# Mutating a minibinder against a Cthe-2314-like HEPN domain

The target was a Cthe-2314-like HEPN domain-containing protein from the Parcubacteria group.

Target sequence: MQKKLNNKTLTPKQLESKIWKRLKRIDKLNFLESYAVFMGKVQIIEMALKNILINKYKYEEDRIEKWTLDGLIRELKRLKLRGDFTSLLEELKDYRNYIAHDLLADYALMKKLFGTKADRLSWKRLRQGLFIVEKTIQVHDFLMENTNAKT

Starting binder: HLAFLESATPEELREALEKALRLLRRYRDKFKRKDVVDEAARVLEAALAEGSKEALRQAGADFEFFVLSQHDQPDSDDVDWDELAAVITGQ

In silico complex, binder last:
Amino acid sequence: MQKKLNNKTLTPKQLESKIWKRLKRIDKLNFLESYAVFMGKVQIIEMALKNILINKYKYEEDRIEKWTLDGLIRELKRLKLRGDFTSLLEELKDYRNYIAHDLLADYALMKKLFGTKADRLSWKRLRQGLFIVEKTIQVHDFLMENTNAKT
Amino acid sequence: HLAFLESATPEELREALEKALRLLRRYRDKFKRKDVVDEAARVLEAALAEGSKEALRQAGADFEFFVLSQHDQPDSDDVDWDELAAVITGQ
């Protein structure tokens, strides 16, 4: 029940620990499986942002159904949704753009040129993305709890 | 345990928010998104000017969200996040 969480202070260290605990659940996944988890969690965020537009700003679902992360963020910024959240969404978008469009090709090229160093660099980028998308999910959930408390 | 923002007096809330505002000004240049810091500062300033307990509590919650959303950004290593978080807990 959403109400269980709304009266506790959450420190940055507690949030980081929660994020790393969630990431530990997927520690055994290989690179491509972890890549798929990242892309799936981005889709969860896209759905959450659409729900904000529908529920808070009264958009019709058909209008926004096919919008991507870029379009969703741009519209929320136009609507003046708080900048501390939209700046986090912009950071996620930058990771999503790199991971979705460039990471696998860069990994293949770097592997040919640098061997096992490419493994560490490509995993580092993916792990950073996994951290940011999980942080975004947790921060979004915290924001929605505060919005519900005010209503 | 009761959260500080729910149990604090208006005077305690005002003191905490004034400290939050000083810290945002002190660390402003260490943040990647200075416009986001300025927005957070404006929210605190507006609540302090209004002065009602509800406005002060809401601004505290808004500052808590700012800290959570902005911590661990790549260019914020020089920001003392423990000091910022202490405002939220009334320490």

All structures and effects on binding described here were computed, and only experiments could confirm them.

## Q58→E and Q70→R

In the binder's third helix, Q58 lay against target K150, while Q70 hydrogen-bonded to target S87 and the backbone of D84. The double mutant ranked far worse than the starting design. It could not be placed reliably on the target. Arginine may have been too long for glutamine's site, but either mutation could have been responsible.

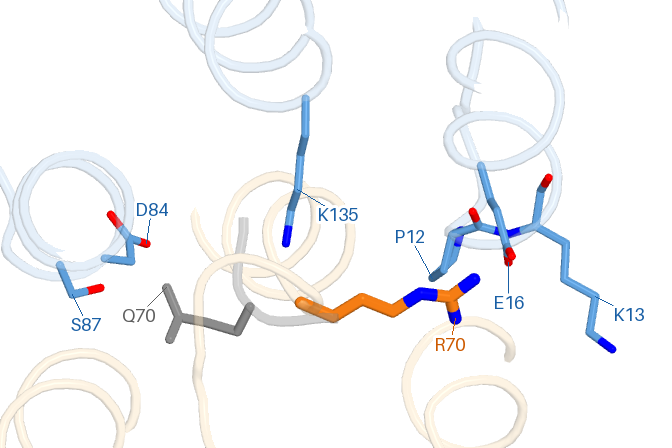
Q70→R, overlaid on the earlier pose near target D84, S87 and K135, with the old side chain gray, the new one orange and target residues blue. In every panel, a dashed line is a polar contact in that particular model; the text counts only contacts that most of the models share.

## D62→Q and F66→H

Binder D62, also in helix 3, formed a salt bridge and a backbone hydrogen bond with target R82, while F66 grazed R82 and D84. Together these mutations ranked far worse. No dependable binding mode emerged, leaving it unclear whether losing the charge or replacing the hydrophobic ring mattered more.

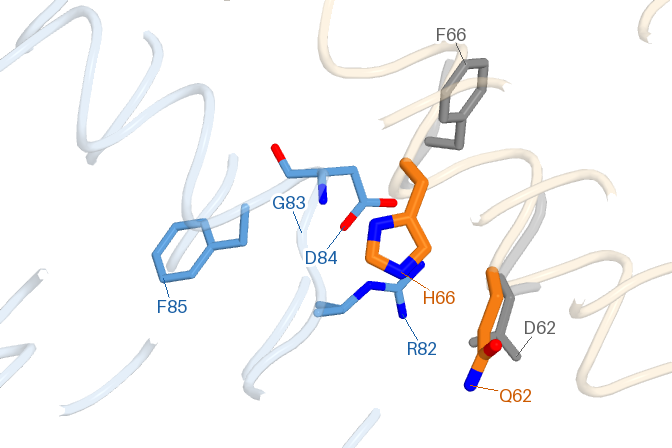
D62→Q and F66→H, overlaid on the earlier pose beside target R82, G83, D84 and F85.

## I88→F

Binder I88, in helix 4, only brushed target T9. This mutant ranked about level with the starting design, which was retained. The phenylalanine found no lasting partner, and binder E64 lost contact with target F142. A larger side chain apparently had little to offer at this edge.

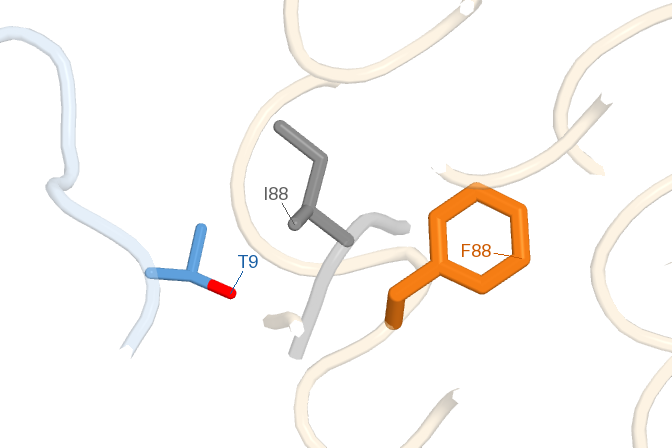
I88→F near target T9.

## E39→T and F66→K

From helix 2, binder E39 hydrogen-bonded to the backbone of target G83; F66 skimmed target R82 and D84. The pair ranked far worse, and its position on the target was uncertain. Threonine may have been too short to reach G83, or lysine unwelcome near the positive R82.

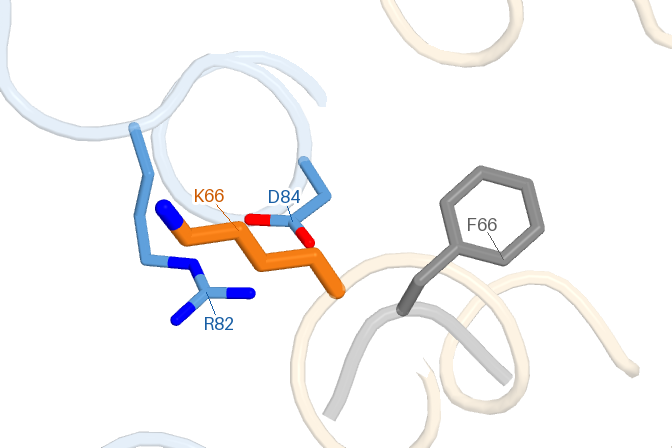
F66→K, overlaid on the earlier pose next to target R82 and D84.

## A85→V

Binder A85, in helix 4, rested against target P12. Valine left the ranking essentially unchanged and was not kept. It touched both T11 and P12, and binder L68 reached P12 too. However, binder H71 lost target L15 and binder D82 lost its salt bridge to K13, so gains and losses may have canceled.

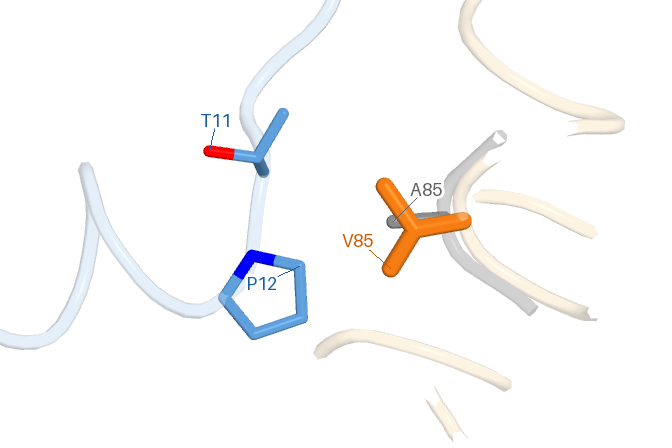
A85→V beside target T11 and P12.

## F66→Y and L68→W

Binder F66 made only glancing contact, whereas L68, in helix 3, nestled among target L10, T11, L15 and F142. With both enlarged, the design ranked far worse.

Y66 stayed peripheral. W68 kept most of leucine's partners and hydrogen-bonded to the L10 backbone, but contacts shifted elsewhere: binder H1 and W81 met target K8 and P12, while R33 and Q58 left S87 and K150. The bulky tryptophan may have nudged the binder aside, although it was never tested alone.

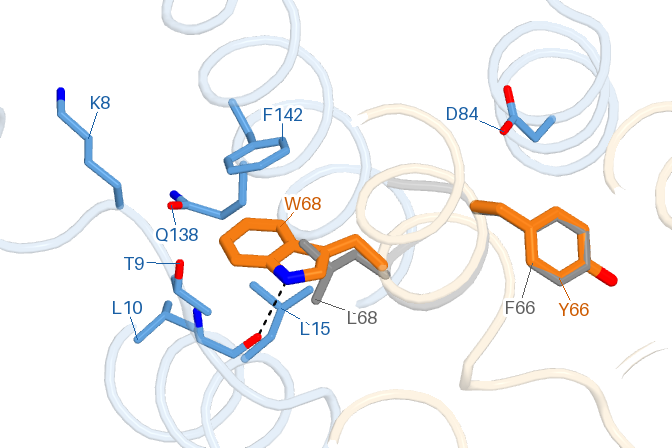
L68→W and F66→Y with target residues including L10, L15, D84 and F142.

## S69→I

Binder S69, in helix 3, sat against target D84 and hydrogen-bonded to K135 through its backbone. Isoleucine ranked worse. It preserved both interactions and reached target F85, L88 and V139, yet binder E64 lost F142 and F65 lost D84. The branched side chain may have gained its contacts by displacing its neighbors.

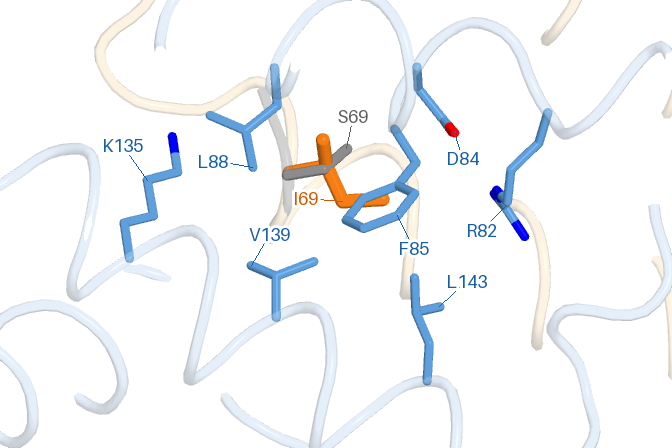
S69→I among target D84, F85, L88, K135 and V139.

## V67→L and A85→S

Binder V67 and A85 both touched target P12, from helices 3 and 4. This mutant ranked better and became the best design so far.

L67 only grazed P12, S85 turned to T11, and binder L68 gained P12, while the Q58 and H71 contacts with target K150 and L15 disappeared. The binder may have settled more comfortably around P12, and leucine generally suits helices better than valine, but neither mutation could be credited alone.

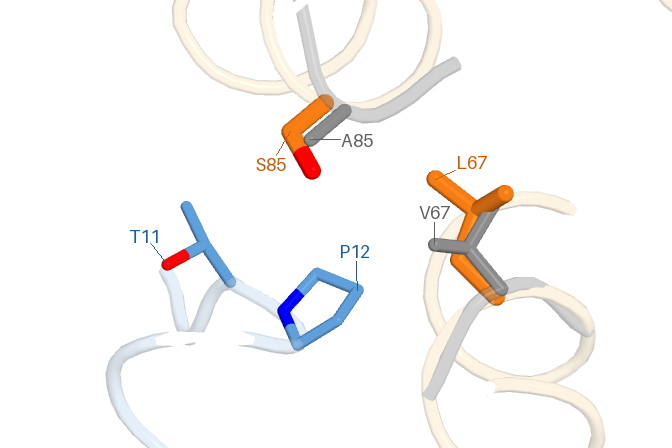
A85→S and V67→L beside target T11 and P12.

## F65→Y

Binder F65, in helix 3, occupied a largely hydrophobic pocket formed by target R82, D84, F85, V139 and L143. Tyrosine ranked far worse than the best design so far, and the model found no convincing placement. The added hydroxyl probably lacked room or a hydrogen-bonding partner.

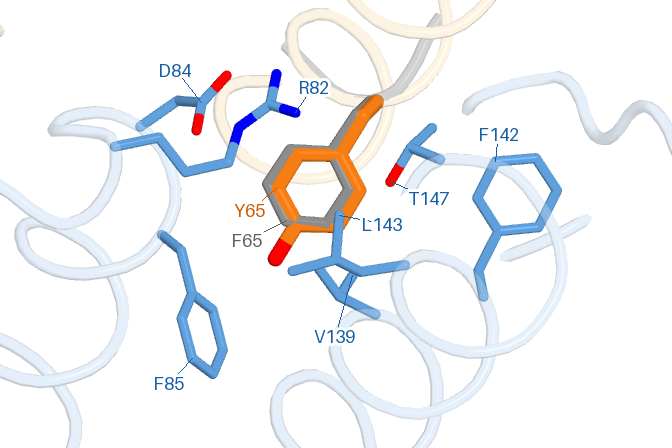
F65→Y with target R82, F85, V139, F142 and L143.

## D62→Y

Binder D62 paired its negative charge with target R82. Substituting tyrosine made little difference to the ranking, so aspartate stayed. Y62 gave up the salt bridge but still lay along R82 and kept the backbone hydrogen bond, while binder E6 and A61 picked up target N148. The charge thus seemed dispensable when other contacts could compensate.

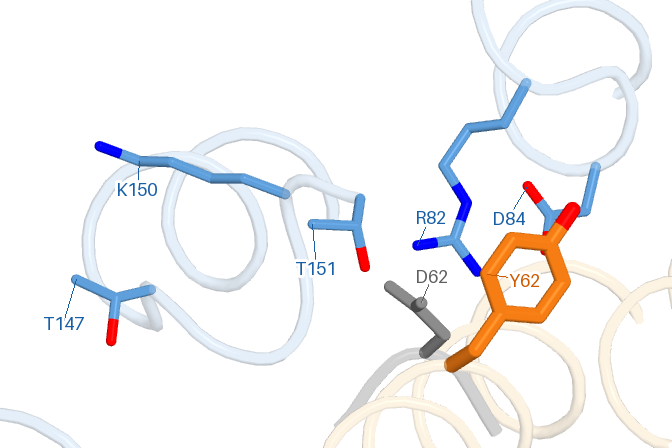
D62→Y near target R82, D84 and T147.

## R33→H and Q70→M

Binder loop residue R33 leaned on target S87, and Q70 hydrogen-bonded to S87 and the D84 backbone. The result was a near tie, and neither mutation was carried forward.

H33 stayed against S87 and added a hydrogen bond to target E91. M70 touched D84 without hydrogen bonding, and binder E39 and L68 let go of target G83 and P12. The new bond may have offset some of these losses.

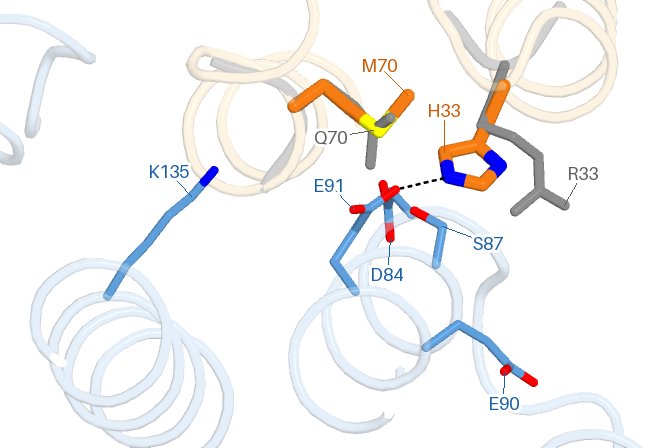
Q70→M and R33→H near target D84, S87, E90 and E91.

## S69→V

Binder S69 still bordered target D84 and K135. The valine mutant ranked worse. V69 reached target L88 and V139, and binder D72 gained a salt bridge to K135, but binder L68 lost P12, Q70 no longer rested on D84, and H71 traded its hydrogen bond to K135 for one to P12. As with isoleucine, a branched hydrophobic residue seemed to unsettle the surrounding interface.

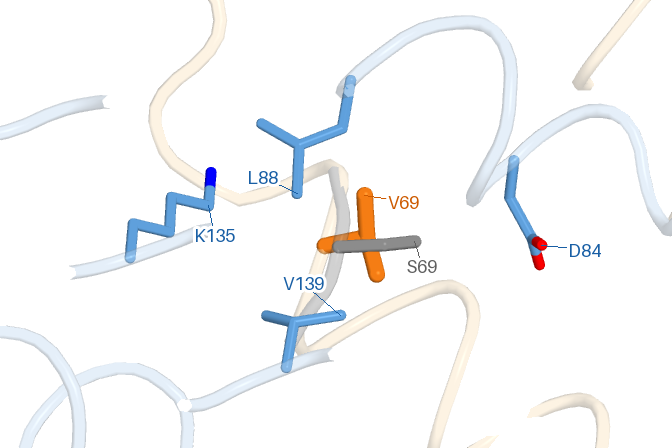
S69→V among target D84, L88, K135 and V139.

## K34→P

Binder K34, at the start of helix 2, had no persistent contact with the target. Proline ranked better and joined L67 and S85 in the best design so far.

P34 also stayed clear of the target, but binder K32 gained a salt bridge to E91 and S69 a hydrogen bond to the D84 backbone. Proline often fits a helix's first turn, and it may have steadied the preceding loop.

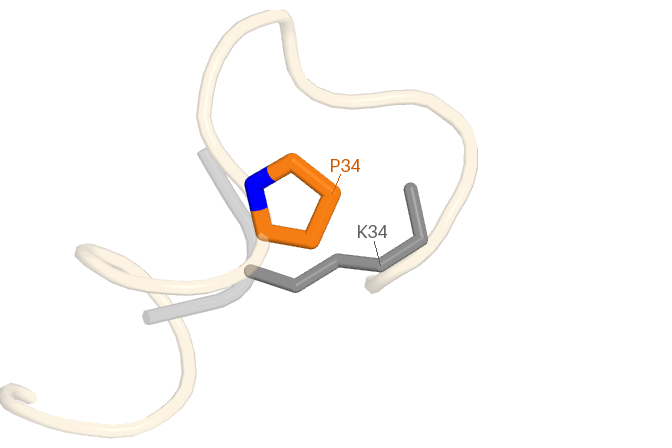
K34→P, with no target residue close enough to be drawn.

## S85→N

Binder S85 lay against target T11. With asparagine there, the design ranked worse. N85 touched P12 instead and binder A61 gained N148, while binder Q73 lost the contacts it had by then made with target E16 and F131. A larger polar group may have fitted less well here than alanine, valine or serine.

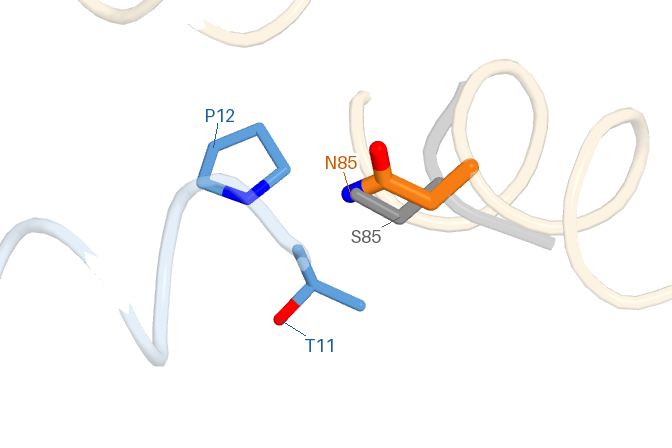
S85→N next to target T11 and P12.

## F65→L

Binder F65 filled the pocket lined by target R82, D84, F85, V139 and L143. Leucine ranked better and was kept. It retained R82, V139 and L143, and exchanged D84 and F85 for F142. Together with the tyrosine result, this suggested a pocket suited to a compact, purely hydrophobic side chain.

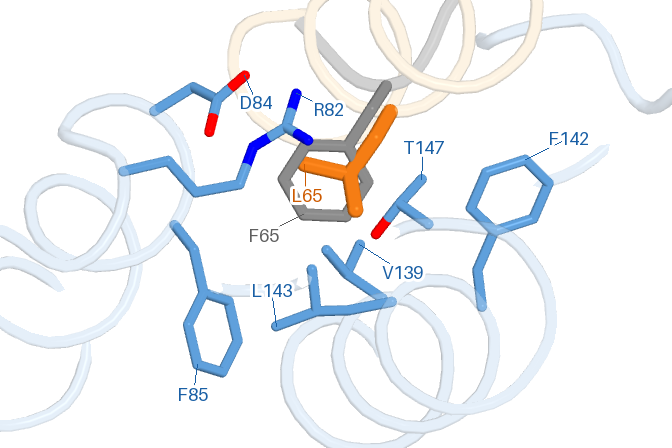
F65→L with target R82, F85, V139, F142 and L143.

## R33→L and P74→R

In the best design so far, binder R33 formed a salt bridge with target E90, while loop residue P74 had no regular partner. This combination ranked far worse and was dropped. Its binding mode was unresolved; losing the charge pair, loosening the loop by removing proline, or both could have been the cause.

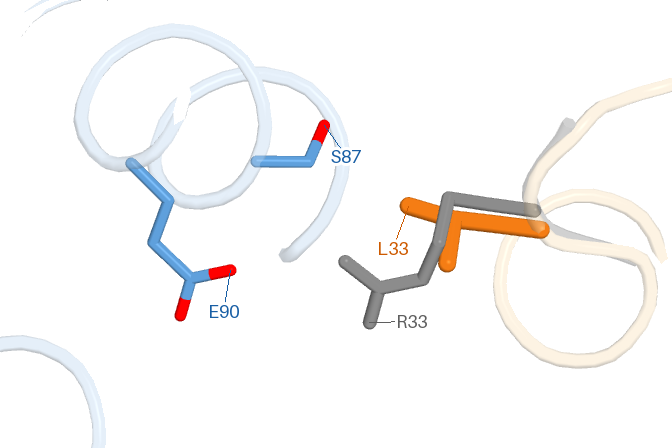
R33→L, overlaid on the earlier pose near target S87 and E90.

## What the predictions favor

The best design overall carried K34→P, F65→L, V67→L and A85→S. It ranked far better than the starting binder, and its interface was predicted with confidence.

Final binder: HLAFLESATPEELREALEKALRLLRRYRDKFKRPDVVDEAARVLEAALAEGSKEALRQAGADFELFLLSQHDQPDSDDVDWDELSAVITGQ

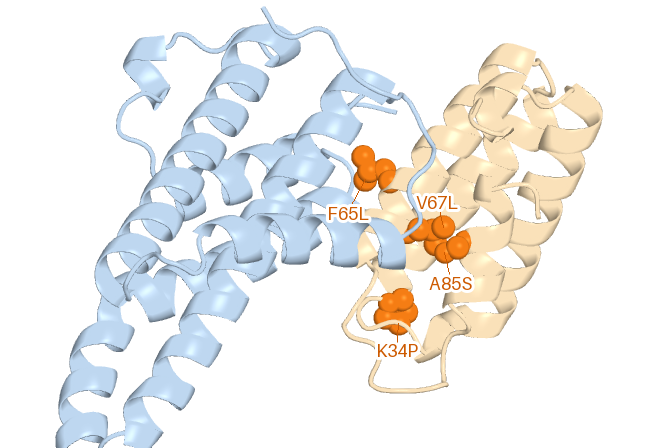
The final complex, with the target pale blue, the binder pale orange and the mutated side chains as orange spheres.

Binder helix 3 carried most of the modeled interface. The predictions favored leucine at 65, against target R82, V139, F142 and L143, and retained leucine at 68, against L10, P12, L15 and F142. Binder L67 and W81 also covered target P12. Position 85, beside T11, suited a small side chain, and proline at 34 appeared to help indirectly.

Polar contacts surrounded this core: binder R33 with target E90, E39 with G83, D62 with R82, Q70 with D84 and S87, and D82 with K13. Some seemed negotiable, since Y62 was tolerated, as was H33 together with M70. Position 69 did best as a small, polar serine.

The predictions argued against tyrosine at 65, isoleucine or valine at 69, and asparagine at 85. Tryptophan at 68, arginine at 70 and replacements of F66 also warranted caution, though each was tested only alongside another mutation. For this target, a modest side chain that left its neighbors well seated tended to rank better than one that simply touched more.